Designing a minibinder against a bacterial nucleotidyltransferase

How do we cover a greasy patch of protein while satisfying the polar groups around it? That is the problem posed by this site on a bacterial nucleotidyltransferase. Exposed leucines and valines lie beside acidic side chains, and a neighbouring loop offers basic residues and backbone groups that can form hydrogen bonds.

Here is the target: MSIDMERLAEICRRYQVRELALFGSVLRDDFSADSDVDVLVEFEPEAFVGLVHLGHLQEDLERVVGRRVDLVPKRGLKLFVRDTVLAEAEVIYAVSH

Here is the starting binder, a helical protein of 91 residues: MTEDEIKAVRQARRLLKLYKNGIIDYEALAYYVKGARDEESAEVVVELFDRYASPEGLEKLLEAYLEFFEENIGKEIDLEELREFLEEAIR

Folding the sequences together gives this model.
């Protein structure tokens, strides 16, 4: 799977994303042509993020990724799930200093 | 229903699924549902969601919340007014 990283960064800046990471089957051998891409998202602390914001972000990410994206917010991840997801996640965008 | 409202309903259903599957907590669900303006408003939405936990009730609740939010952009939220508006919308 090939992702246009310049366009990804533009989308992330537009939607005030602080960090974006891949996790789940996209990082493993069981990823298939019909698999959704699991994406973990963390927003800037000052961002105003609602349902419409999430929807626009998801659609724009799907255009860049070329597949359905399952967008999972890092905010509010239950502690056990958070440890599991973060242990396997591969960061593909992060706001630099 | 506009394109934005369709997106909102789809996202609400995804977040509800994450909550029901133990992935995110209730406060996160409320945060994203209200658009992150005010935790007290989020608690009203989450409380009503608990009471009317069905796909149809959630859709009506979120549609009404979006309408109320848009009409009150830049204003302080009266929680009783919000609650009454949302309860009437999902009746």
């Amino acid at each position: 799977m090939s992702i246009d990283m310049e366009r990804l960064a533009e989308i992330c800046r537009r939607y005030q994303v602080r960090e974006l990471a891949l996790f789940g089957s996209v990082l493993r051998d069981d990823f298939s042509a019909d698999s959704d891409v699991d994406v973990l998202v963390e927003f800037e602390p000052e961002a105003f993020v609602g349902l419409v914001h999430l929807g626009h972000l998801q659609e724009d990410l799907e255009r860049v990724v070329g597949r359905r994206v399952d967008l999972v917010p890092k905010r509010g991840l239950k502690l056990f799930v958070r440890d599991t997801v973060l242990a396997e996640a591969e960061v593909i965008y992060a706001v630099s200093h | 229903m506009t394109e934005d409202e369709i997106k909102a309903v789809r996202q609400a259903r995804r977040l509800l699924k994450l909550y029901k599957n133990g992935i995110i907590d209730y406060e996160a669900l409320a945060y994203y549902v209200k658009g992150a303006r005010d935790e007290e408003s989020a608690e009203v939405v989450v409380e009503l969601f608990d009471r009317y936990a069905s796909p149809e009730g959630l859709e009506k609740l979120l549609e009404a919340y979006l309408e109320f939010f848009e009409e009150n952009i830049g204003k302080e939220i009266d929680l009783e007014e919000l609650r009454e508006f949302l309860e009437e919308a999902i009746r």

All the structures and outcomes that follow come from computation, and none is measured. Each step edits the binder and is compared with the baseline, the best design so far.

1. We begin with Q11E, A12H, I24V and Y32I, which together rank worse than the starting design. In the baseline, binder Gln11 and Ala12 rest on target Leu51, binder Ile24 meets target Gly76 and Leu77, and binder Tyr32 lies across target Val49, Leu54, Pro73 and Arg75. The variant has no reliable placement on the target, and we cannot single out an edit.

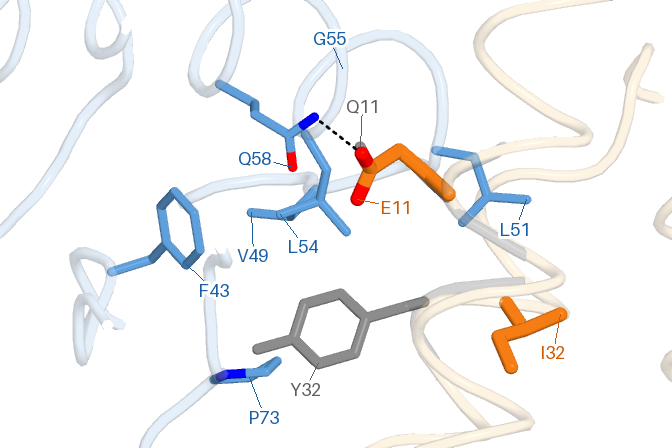
Y32I and Q11E near target Val49, Leu51, Leu54, Gln58 and Pro73, with old side chains gray, new ones orange and target residues blue. Throughout, dashed lines are the polar contacts of just the one model drawn; the text goes by what most predictions agree on, which may be fewer bonds.

2. With Q11L and I24M, predicted binding is weaker. Binder Gln11, in helix 1, lies against target Leu51, Leu54 and Gly55 and hydrogen bonds to target Gln58. Leucine might seem suited to those nonpolar neighbours, but the new arrangement is uncertain, and the loop methionine could equally be responsible.

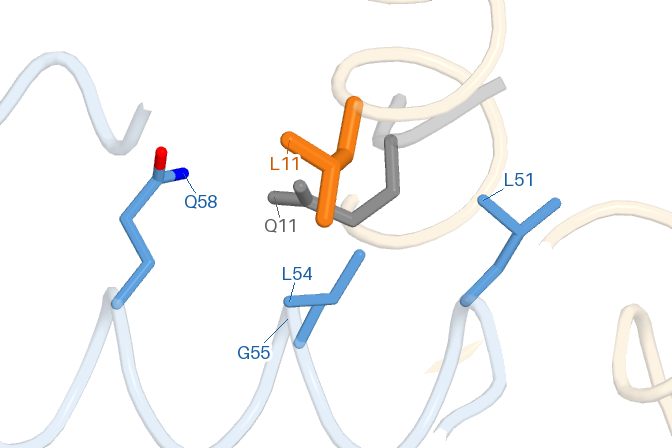
Q11L beside target Leu51, Leu54, Gly55 and Gln58.

3. The pair K7G and Y31K scores below the baseline. Binder Lys7 forms a salt bridge with target Glu59, while binder Tyr31, in helix 2, leans on target Arg75. A lysine near that arginine could be repelled, though we have no dependable model of the variant and cannot separate the edits.

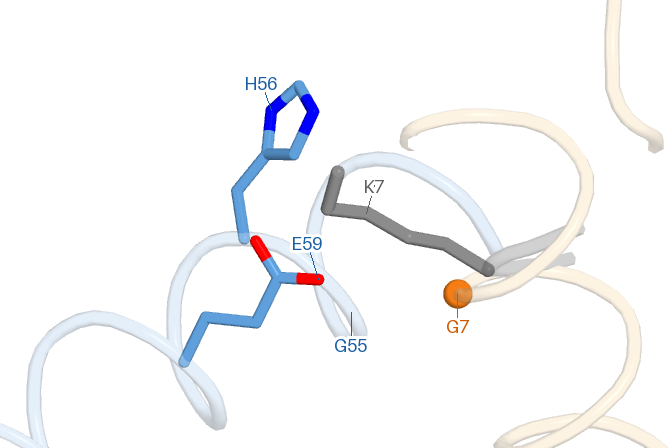
K7G with target Gly55, His56 and Glu59.

4. R14V with A28D is expected to hurt. Binder Arg14 pairs with target Asp70 and hydrogen bonds to the target's Gln58 and Leu71 backbone, which a valine side chain cannot do. The other edit adds charge where binder Ala28 grazes target Arg75 and Gly76. Either might matter, and the new contacts are unresolved.

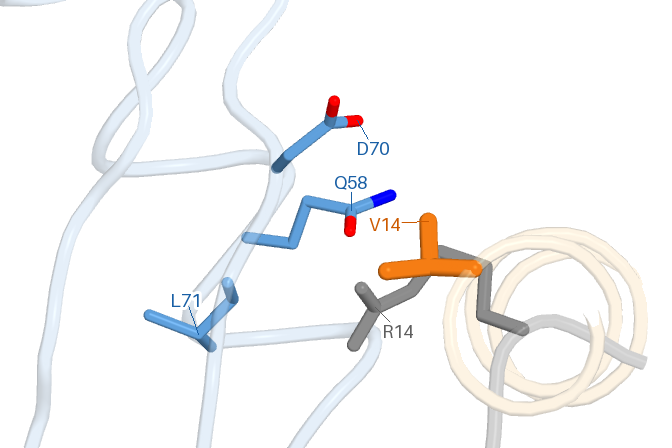
R14V facing target Gln58, Asp70 and Leu71.

5. Next come A8D, A12L, G22V and Y31A, and the design ranks far worse. Binder Ala8 and Ala12 both touch target Leu51, so charge and bulk arrive beside a hydrophobic side chain. The binder also gives up a flexible loop glycine and the ring against target Arg75. With no trustworthy complex, the cause stays open.

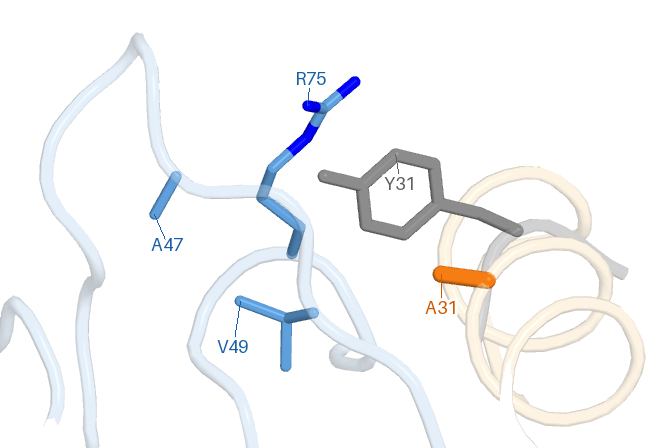
Y31A near target Ala47, Val49 and Arg75.

6. L15Q, on its own, is predicted to destabilize the complex. Binder Leu15 reaches from helix 1 to target Pro73. The glutamine cannot be placed confidently, but a reasonable inference is that a polar amide is costly to bury here.

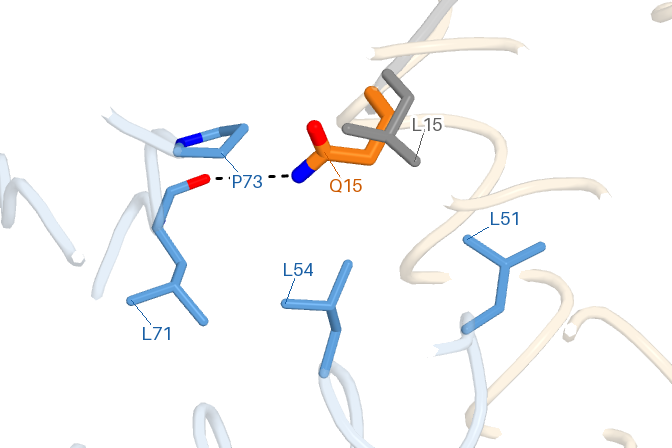
L15Q among target Leu51, Leu54, Leu71 and Pro73.

7. Combining E3T, L15I, I23S and F69D makes predicted binding much weaker. The edits remove the charge of binder Glu3 near target Glu59, reshape the contact with target Pro73, and shorten binder Ile23, which covers target Val81. Binder Phe69, in helix 4, has no consistent target contact, so aspartate there might disturb the binder's own fold. No reliable structure distinguishes these possibilities.

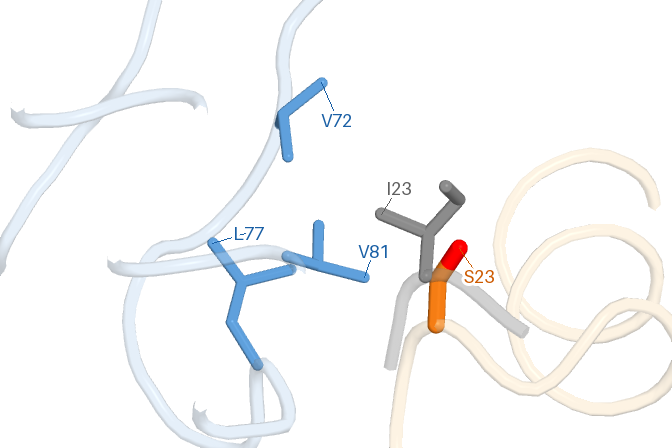
I23S with target Val72, Leu77 and Val81.

8. R14T alone scores below the baseline. Threonine is short and neutral, so it cannot reproduce the arginine's salt bridge to target Asp70. Its own contacts are uncertain, but leaving that acid without a partner plausibly costs something.

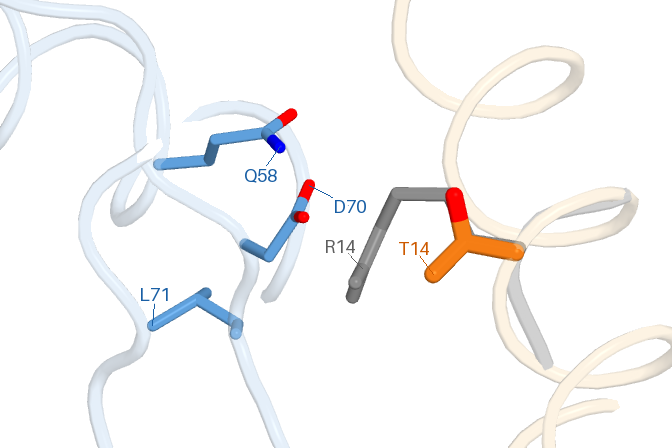
R14T beside target Gln58, Asp70 and Leu71.

9. L15I by itself ranks about the same. The side chain trades contact with target Pro73 for target Leu54, binder Gly35 gains a backbone hydrogen bond to target Leu51, and binder Glu3 no longer sits close to target Glu59. Another aliphatic residue seems acceptable here, but the edit is not carried forward.

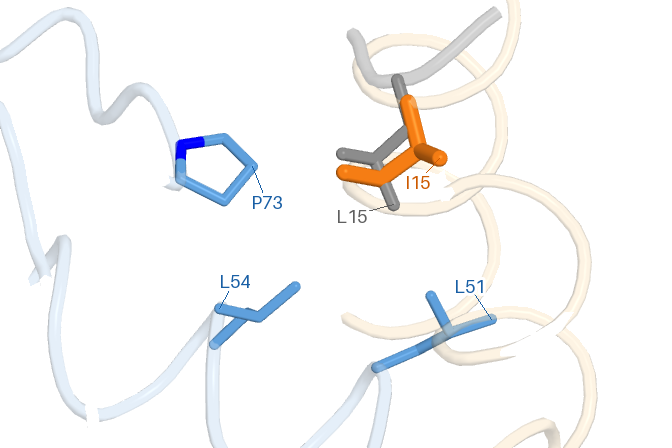
L15I with target Leu51, Leu54 and Pro73.

10. I23T and Y31S leave predicted binding essentially unchanged. Binder Thr23 loses the packing against target Val81 but keeps the backbone hydrogen bond to target Lys78. Binder Ser31 gives up target Arg75 and only brushes target Val49. Neither original side chain appears essential, and the starting design remains our baseline.

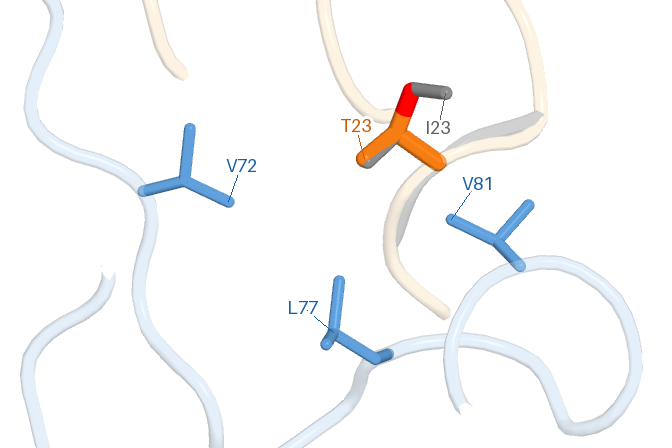
I23T near target Val72, Leu77 and Val81.

11. The single edit Y32S is expected to hurt badly. Binder Tyr32 extends from helix 2 over target Val49, Leu54, Pro73 and Arg75, while its backbone hydrogen bonds to target Leu51. Serine could in principle keep that bond, yet no convincing bound arrangement emerges. This suggests that the large aromatic side chain is an anchor.

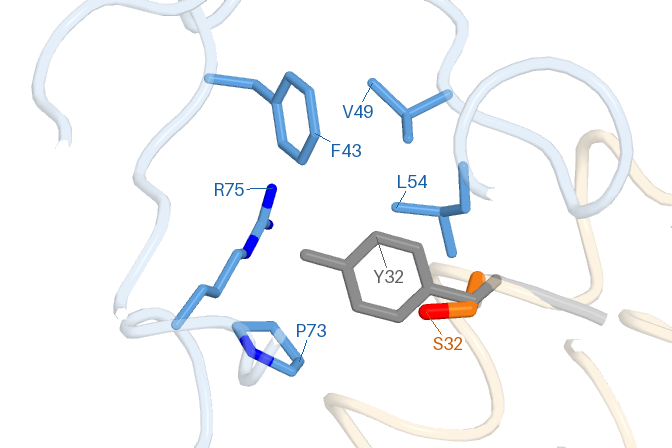
Y32S among target Phe43, Val49, Leu54, Pro73 and Arg75.

12. Q11G ranks far better and becomes the baseline. Glycine only skims target Leu51, Leu54 and Gly55, and the glutamine's hydrogen bond to target Gln58 disappears. Binder Ala8, Arg14 and Leu15 also shed contacts. However, binder Lys7 now reaches target Val52, and binder Arg10 meets target Gly55 and forms a salt bridge with target Glu62. Removing the side chain probably lets the two helices settle together, which glutamate and leucine would not allow.

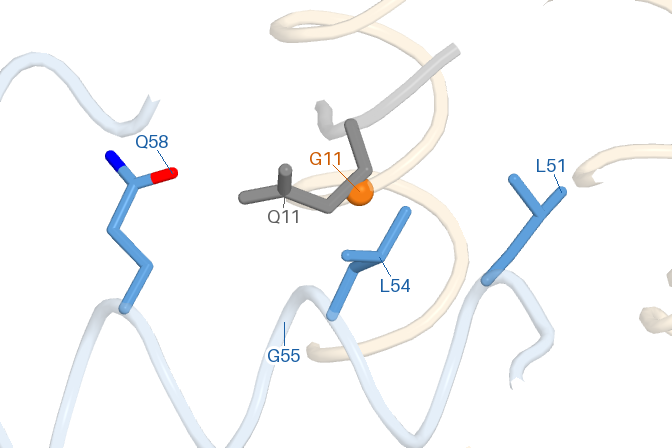
Q11G opposite target Leu51, Leu54, Gly55 and Gln58.

13. K7G with A30V is predicted to stabilize the complex, and both edits are kept. The lysine's packing and its salt bridge to target Glu59 give way to light contact with target Leu51, Val52, Gly55 and His56. Binder Ala12 leaves target Leu51, and binder position 30 has no steady contact before or after. The contacts do not explain the gain. Recall that K7G was part of a lower-ranking design in step 3, with a different partner edit and baseline.

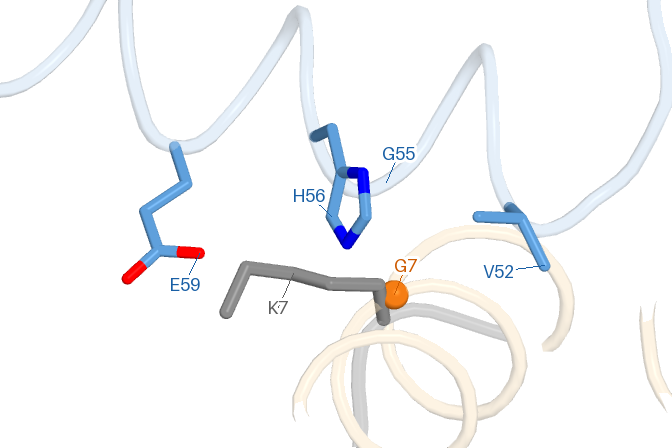
K7G opposite target Val52, Gly55, His56 and Glu59.

14. L15Q, applied to this baseline, scores far below it. Binder Leu15 now sits against target Leu51 and Leu54, and the glutamine variant finds no dependable position. As in step 6, polarity at a hydrophobic contact is the likely problem.

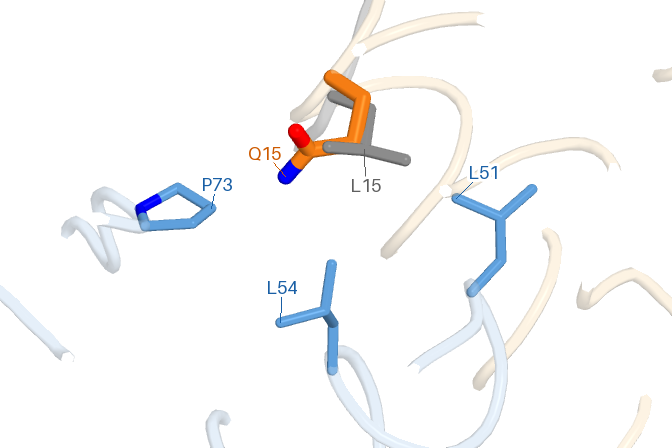
L15Q beside target Leu51, Leu54 and Pro73.

15. With I6K, R14T, D25T and E43R, predicted binding is stronger, and all four enter the baseline. Binder Thr14 hydrogen bonds to target Gln58 but loses the arginine's packing and its salt bridge to target Asp70. Binder Lys17 takes over that bridge, which may explain the contrast with step 8, and binder Arg10 gains contact with target Gln58. In the binder's loop, Thr25 preserves the backbone bond to target Gly76. Binder Lys6 and Arg43 make no lasting contact. A more positive binder may suit the site's acids, but no edit can take individual credit.

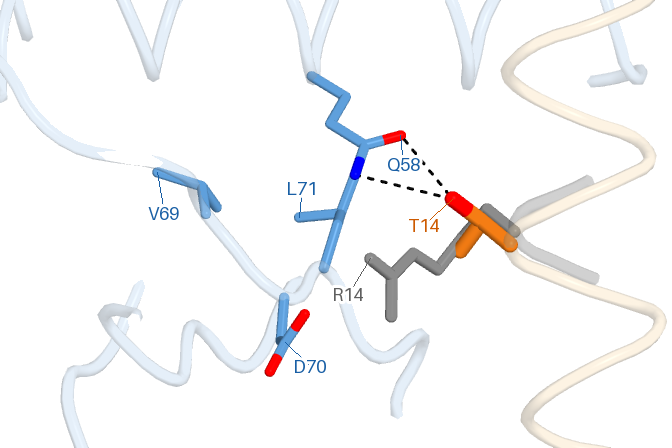
R14T with target Gln58, Val69, Asp70 and Leu71.

16. L15Q on the updated baseline ranks far worse. This time we can inspect the glutamine: it touches target Leu54 and Pro73 and hydrogen bonds to the backbone of target Leu71. It lacks the leucine's contact with target Leu51, which binder Ala36 also loses and binder Ala12 regains. Binder Arg10 stops packing against target Gly55 and Gln58. Apparently the new hydrogen bond cannot repay the disturbed packing.

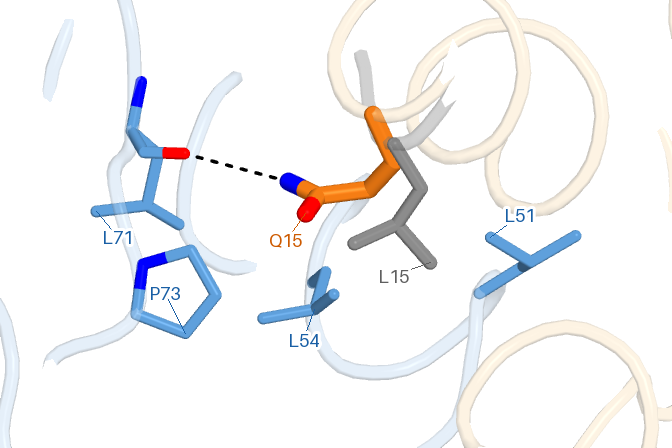
L15Q surrounded by target Leu51, Leu54, Leu71 and Pro73.

17. A42I is expected to help, and it is carried forward. From helix 3, binder Ala42 hardly reaches target Leu51, whereas isoleucine packs against it. Binder Val33 joins that contact, and binder Tyr32 gains packing with target Gly50 and a hydrogen bond to the backbone of target Arg75. The larger side chain seems to complete a hydrophobic socket around the target's leucine.

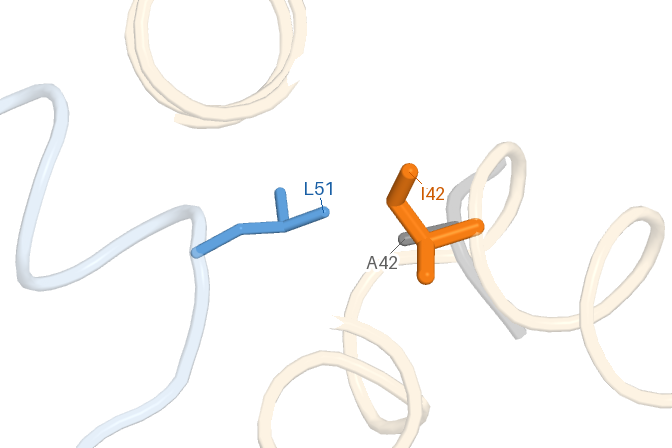
A42I next to target Leu51.

18. I23A scores about level with the baseline and is not retained. Contact with target Val81 goes, while the backbone hydrogen bond to target Lys78 stays. As with threonine, the main chain appears to do the important work at this loop position.

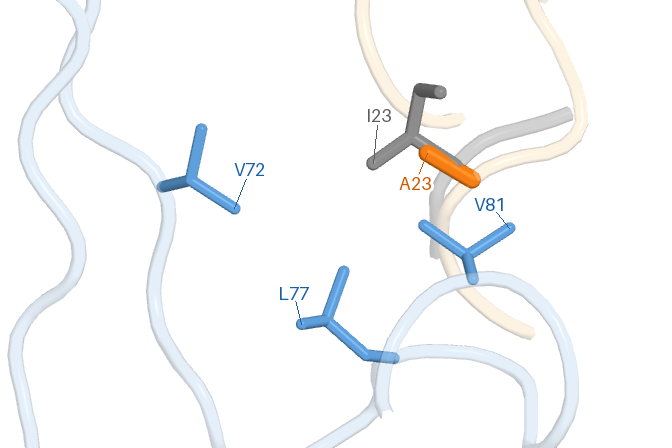
I23A near target Val72, Leu77 and Val81.

19. I23T, Y31L, A36G and E39Q together make no clear difference to predicted binding, so the baseline stands. Binder Thr23 keeps the backbone bond to target Lys78 while releasing target Val81. Binder Leu31 and Gln39 still meet target Arg75 and Val52, respectively. Binder Gly36 retains little of alanine's contact with target Gly50, Leu51 and Val52, and binder Tyr32 loses target Gly50. These positions look tolerant, although opposing effects could cancel.

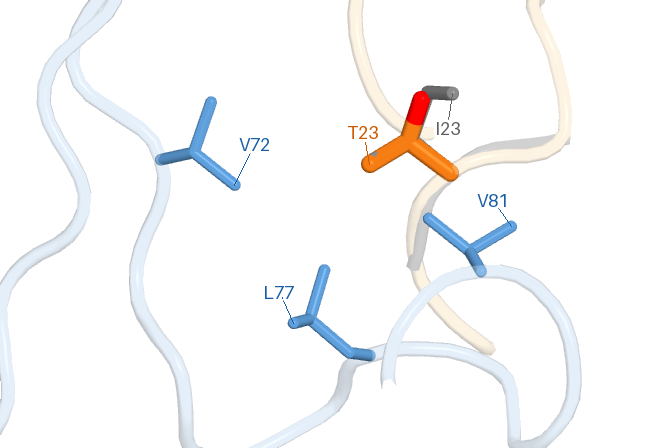
I23T alongside target Val72, Leu77 and Val81.

The best design overall comes from step 17 and ranks far better than the start, with a confidently modelled interface. It carries I6K, K7G, Q11G, R14T, D25T, A30V, A42I and E43R.

Here is its sequence: MTEDEKGAVRGARTLLKLYKNGIITYEALVYYVKGARDEESIRVVVELFDRYASPEGLEKLLEAYLEFFEENIGKEIDLEELREFLEEAIR

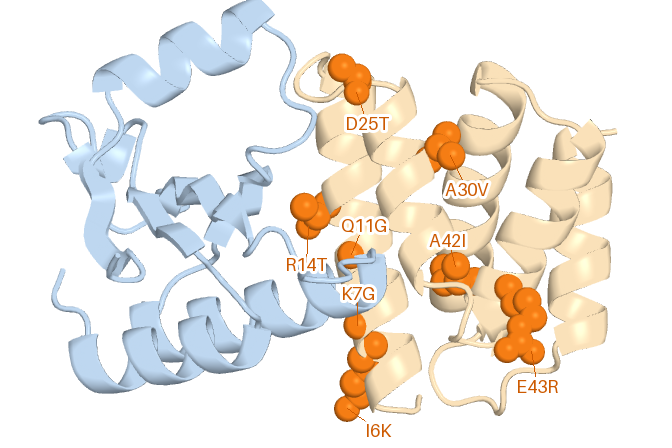
The whole final complex, with the target pale blue, the binder pale orange and side chains that differ from the start as orange spheres.

So what does this target want? The predictions favor a hydrophobic enclosure around target Leu51 and Leu54. On the binder, that means a large aromatic residue at position 32, an aliphatic one at 15 and isoleucine at 42, supported by Val33 and Ala36. Where helix 1 passes target Gly55, they favor making room, with glycine at binder position 11 and, less certainly, at 7.

Around that core, the favored design pairs binder Arg10 and Lys17 with target Glu62 and Asp70, and binder Thr14 with target Gln58. Binder positions 23 and 25 hold target Lys78 and Gly76 through backbone hydrogen bonds, and the binder's side chains at 23 and 31 have some freedom to vary. The predictions argue against shrinking binder Tyr32 to serine, putting a polar amide at binder position 15, or removing the partner of target Asp70 without another positive charge to take its place.